The target is a bacterial phosphoglycerate dehydrogenase.

Target sequence: MKIAITTSSFARFSEAPLQLLRQEHIDYVLNPLGRKLTENETIDLLQDCVAVAAGTEPLTARVMDALPGLKVISRCGTGMDNVDMEAARARGIAVRNTPDGPTQAVAELTLGLALDLMRQVSRMDRELRSGVWKKRMGNLLGGKRLGIVGMGRIGRAVADIFTPLGVQVAFNDPVSCCGDYPCMPVEELLGWADILSLHCSMTGGECSLFTAEHLRRMKRGSWVINVARGGLIDEQALYEALADGHLAGAAVDVFGNEPYTGPLSSLDNVILTPHIGSYAKEARIRMETDTIANLIDALRAAGVK

Starting binder sequence: MDKDEFKSLEEMKRIYAAEFTPTFVEQIFSAAFANGSAGKTPSGISIMTIRDFEKTDAAIEANDAKEY

All structures and binding effects described here were computed, and none is an experimental finding.

The first round made F20D in a binder loop, where the phenylalanine had rested against the target's R12 and F13. The modelled interface deteriorated sharply, and the variant could not be placed reliably on the target. Aspartate might seem a natural partner for arginine, but this site probably needed the broad surface of a ring. The starting design remained the baseline.

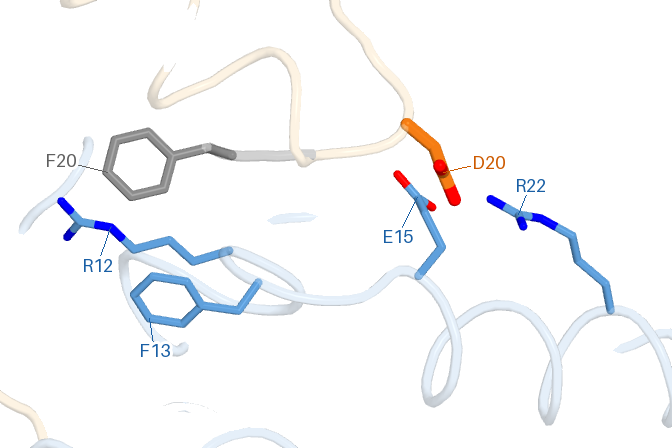
F20D laid onto the earlier pose near target R12, F13 and E15, with the old side chain gray, the new one orange and target residues blue. The close-ups each come from a single predicted structure, whose polar contacts are dashed; a bond that most other predictions lack is treated as absent in the text.

A31S changed an alanine in the binder's second helix that lay against target L33. The modelled interface improved greatly, and this variant became the baseline. S31 hydrogen-bonded to the backbone of L33, its own backbone paired with that of target P32, and binder E61 gained a salt bridge to target R284. The hydroxyl may have helped seat the helix against the target loop's exposed backbone.

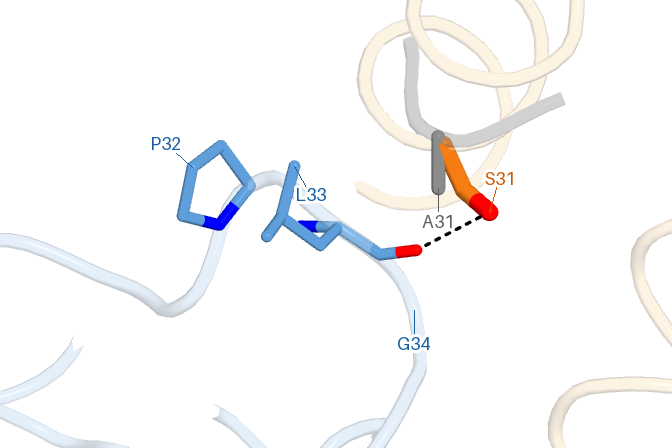
A31S beside target P32, L33 and G34.

Next came T21N+T23Y+D64Y. T21 had hydrogen-bonded to the target backbone at A11 and R12, and T23 to target E15, while D64 had engaged target S9 and R284. Together they made the modelled interface deteriorate and were dropped. N21 kept the backbone bonds, but the tyrosines gave up the bonds to E15 and the salt bridge to R284. Those losses were plausible causes, though no single mutation could be blamed.

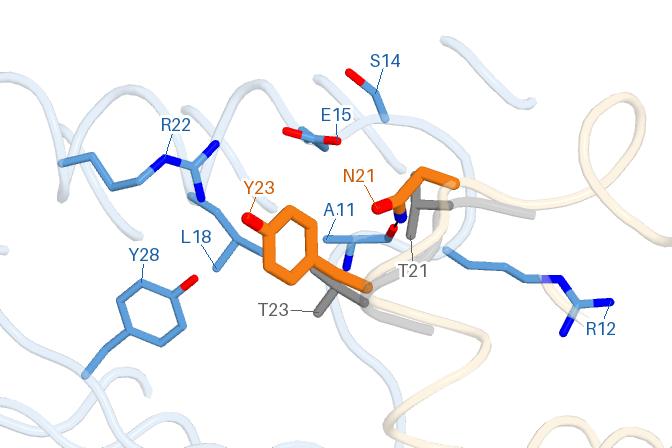
T21N and T23Y near target A11, R12, S14, E15 and L18.

F20D+E67Q+Y68Q altered the loop phenylalanine beside target R12 and the binder's last two residues. E67 had touched target T56 and R75, and Y68 had lain against target C76 and M287. The modelled interface deteriorated severely, leaving no dependable binding geometry. F20D had done as much alone, so this discarded variant said little about the glutamines.

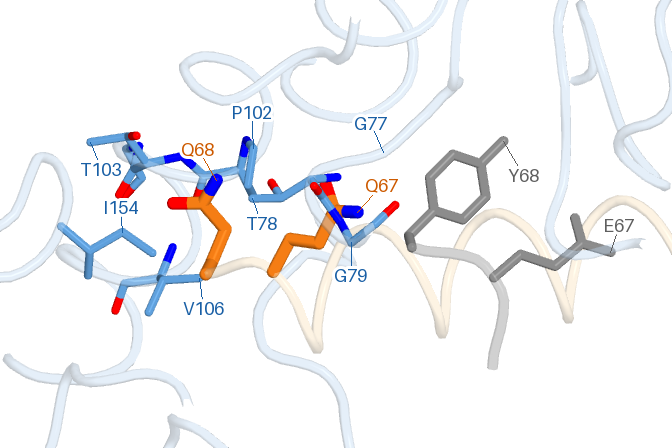
E67Q and Y68Q laid onto the earlier pose, near target G77, T78, G79 and P102.

I60V shortened a side chain in the binder's third helix that touched target S8, S9 and G34. The modelled interface was essentially unchanged, and the baseline kept isoleucine. Valine reached the same residues, suggesting that the extra carbon added little.

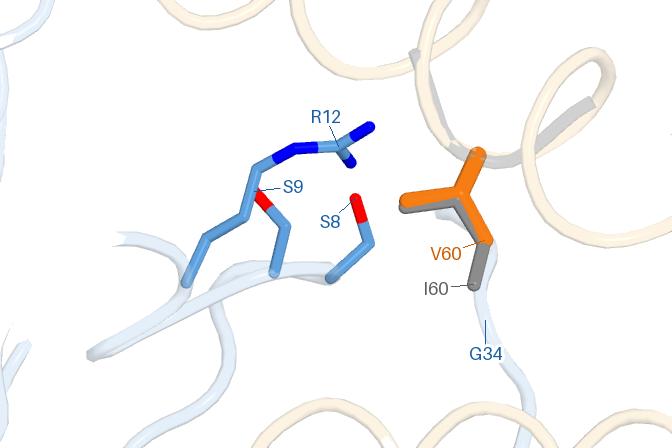
I60V with target S8, S9, R12 and G34.

T23Y was then tried alone, replacing the threonine that bonded to target E15 and touched L18. A large deterioration of the modelled interface followed, and T23 stayed. The ring spread across target A11, E15, L18 and L30, but the hydrogen bonds to E15 vanished and binder Q27 lost touch with L30. Wider contact apparently could not replace a small hydroxyl group well placed against a carboxylate.

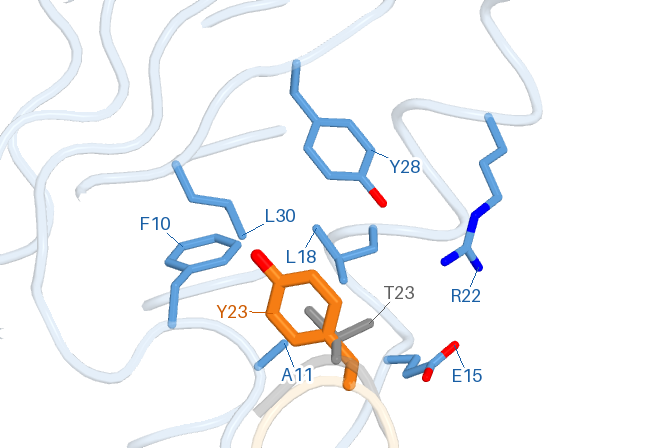
T23Y among target A11, E15, L18 and L30.

N63Y put a ring where asparagine had leaned on target R35. The modelled interface neither improved nor deteriorated appreciably, so the baseline stood. Tyrosine touched both R35 and target K36, while binder E61 lost its salt bridge to R284, and the two effects may have cancelled.

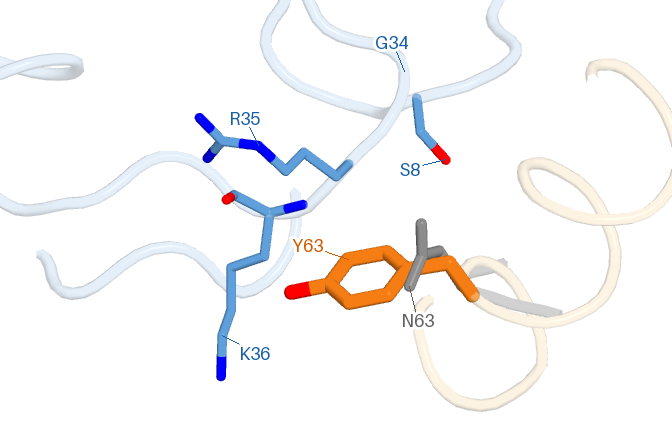
N63Y near target G34, R35 and K36.

E19T changed a binder loop residue that only grazed target R12 and F13. It made no real difference to the modelled interface and was not retained. Threonine was equally peripheral, which suggested that the glutamate's charge contributed little.

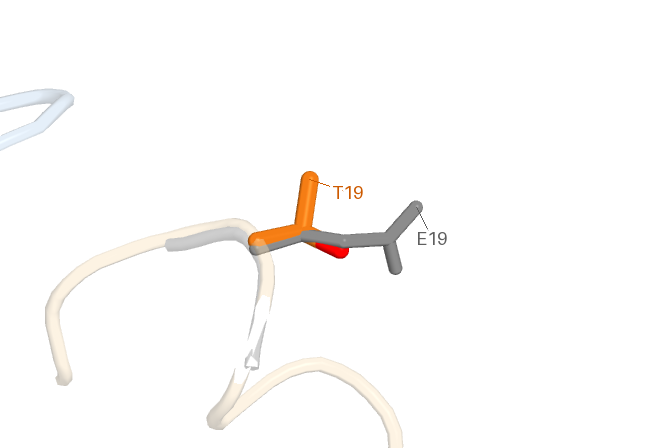
E19T, with no target residue close enough to be drawn.

N63H+D64Y+E67K reworked the end of the binder's third helix, where the original residues met target R35, S9, R284, T56 and R75. The modelled interface deteriorated so much that the binder's placement became uncertain, and the set was rejected. Removing acids and adding a lysine beside several target arginines probably spoiled the charge match, although the individual effects could not be separated.

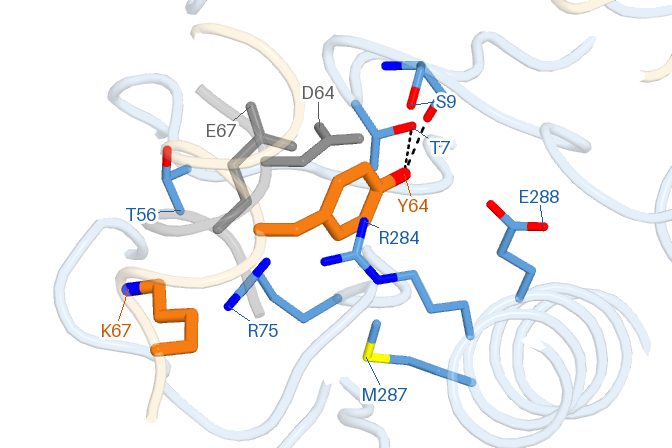
D64Y and E67K near target S9, T56, R75 and R284.

D57L replaced a third-helix aspartate that formed a salt bridge with target R12. The modelled interface improved, and L57 entered the baseline. Leucine scarcely reached R12, and binder E61 lost its bonds to target Y279 and R284, so the contacts did not explain the gain. Leucine's greater preference for helices, or less crowding of negative charge near E61, may have contributed.

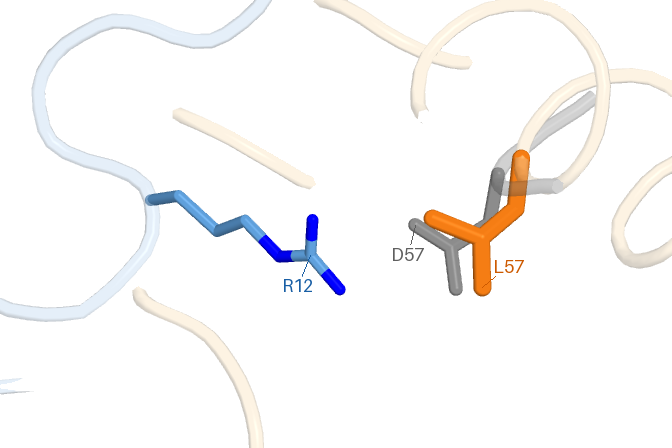
D57L beside target R12.

The following round combined F20Y+S31A+E67T. In this baseline F20 lay on target R12 and F13, S31 bonded to the target backbone at P32 and L33, and E67 contacted target T7, S8, T56 and R75. Again the modelled interface improved, and all three mutations were carried forward. Y20 kept the ring contacts, T67 made only glancing ones, and binder Q27 gained a hydrogen bond to the backbone of target F10. A31 lost the bond to L33 but retained the backbone pairing with P32, so serine was not essential to that arrangement. No one mutation could be credited.

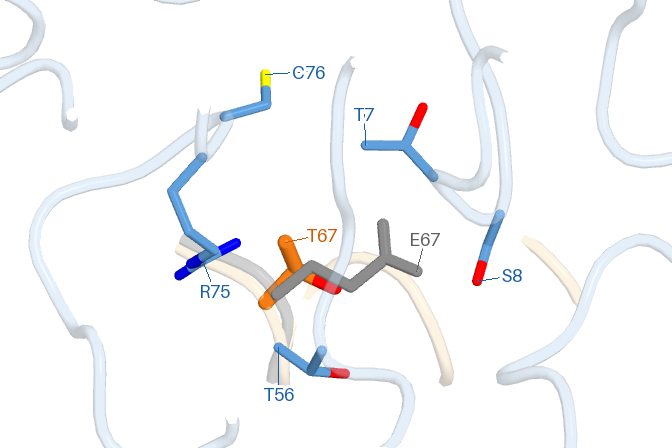
E67T near target T7, S8, T56, R75 and C76.

F24Q exchanged a second-helix ring that rested on target S9 and R12 for a polar amide. The modelled interface deteriorated, and F24 was kept. Glutamine still touched R12 and gained a hydrogen bond to S9, but that bond was probably worth less than the flat nonpolar surface it replaced.

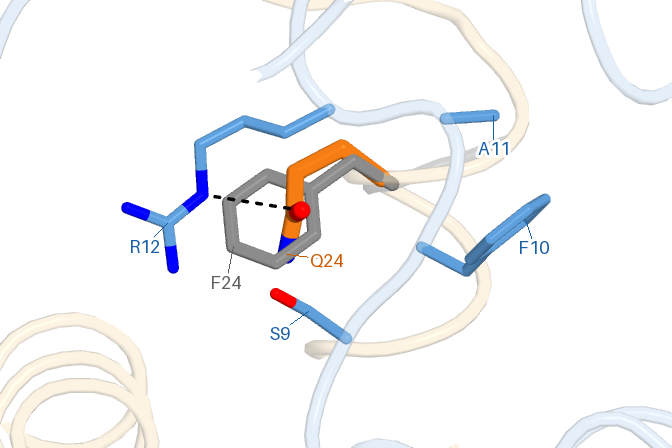
F24Q with target S9, F10, A11 and R12.

Q27E added a charge to a residue that touched target S9 and L30 and bonded to the backbone of F10. The modelled interface held steady, and glutamine remained in the baseline. Glutamate preserved these contacts and also lay against F10, suggesting that length and hydrogen bonding mattered more than charge.

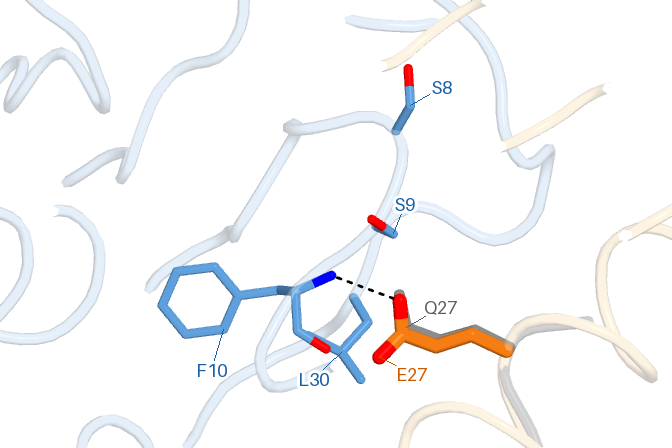
Q27E among target S8, S9, F10 and L30.

Y20F removed the hydroxyl from the ring lying on target R12 and F13. With little change in the modelled interface, the baseline kept tyrosine. Phenylalanine made the same contacts, so the ring appeared to be what counted, and F20Y was unlikely to have driven the earlier combined gain.

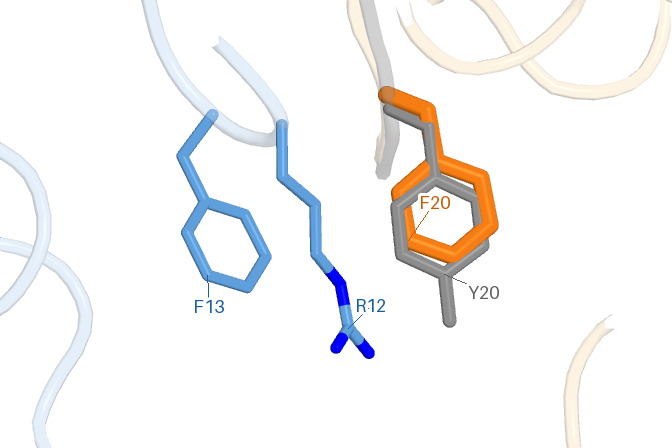
Y20F against target R12 and F13.

E19Y+Y20F+A59E paired that same reversion with mutations at E19, which brushed target R12, F13 and K281, and at A59, which had no lasting target contact. The modelled interface deteriorated, and none was adopted. Y19 stayed marginal and E59 made no stable contact, while F20 lost touch with F13 and binder D64 traded its R284 salt bridge for a bond to target S8. Since Y20F alone was neutral, the other mutations or their combination probably caused the decline, perhaps indirectly.

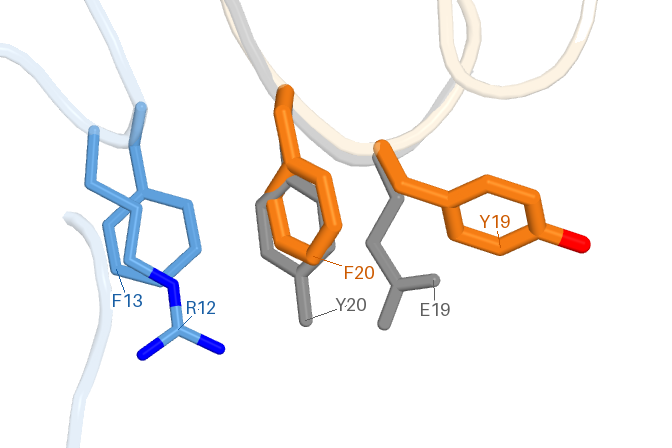
E19Y and Y20F near target R12 and F13.

N63K replaced an asparagine that now bonded to the backbone of target G34 as well as touching R35. Deterioration of the modelled interface left the baseline as it was. Lysine still touched R35 but lost the backbone bond. Because uncharged tyrosine had been tolerated here, repulsion from the arginine was a likely contributor.

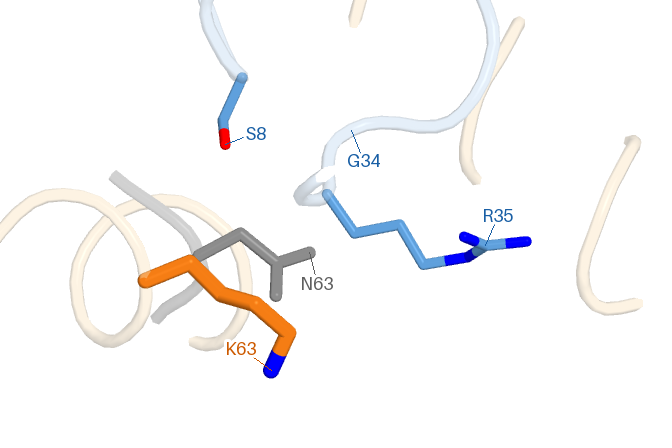
N63K near target S8, G34 and R35.

The best design overall was the baseline established by F20Y+S31A+E67T. With position 31 back at alanine, it differed from the start by F20Y, D57L and E67T, and its confidently modelled interface was greatly improved.

Final binder sequence: MDKDEFKSLEEMKRIYAAEYTPTFVEQIFSAAFANGSAGKTPSGISIMTIRDFEKTLAAIEANDAKTY

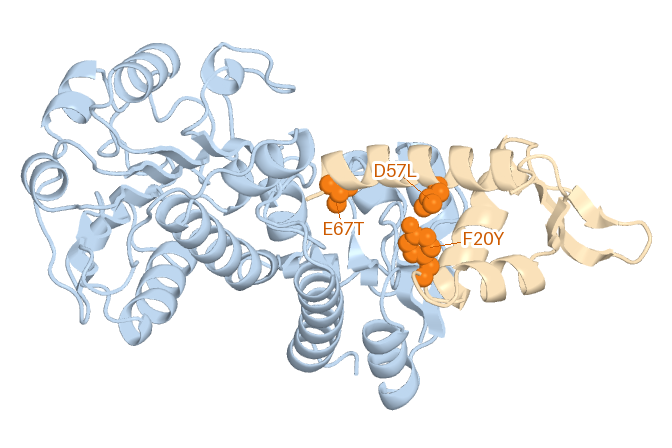
The final complex, with the target pale blue, the binder pale orange and side chains that differ from the start shown as orange spheres.

The predictions favored a binder that covered the target's S9 to F13 loop with aromatic rings: phenylalanine or tyrosine at binder position 20, and phenylalanine at 24. Beside them, T21 held the target backbone, threonine at 23 bonded to target E15, and either glutamine or glutamate at 27 reached the backbone of F10. A small residue at 31 accompanied backbone pairing with target P32.

On the third helix, the favored design presented the acids E61 and D64 to target R12 and R284, and the adjoining Y68 lay against target C76, R284 and M287, although none of these binder positions was tested alone. Leucine was preferred to aspartate at 57, either isoleucine or valine served at 60, and an uncharged residue suited 63. The predictions argued against trading the rings at 20 and 24 for polar side chains, putting a bulky ring at 23, or bringing positive charge toward the target's arginines.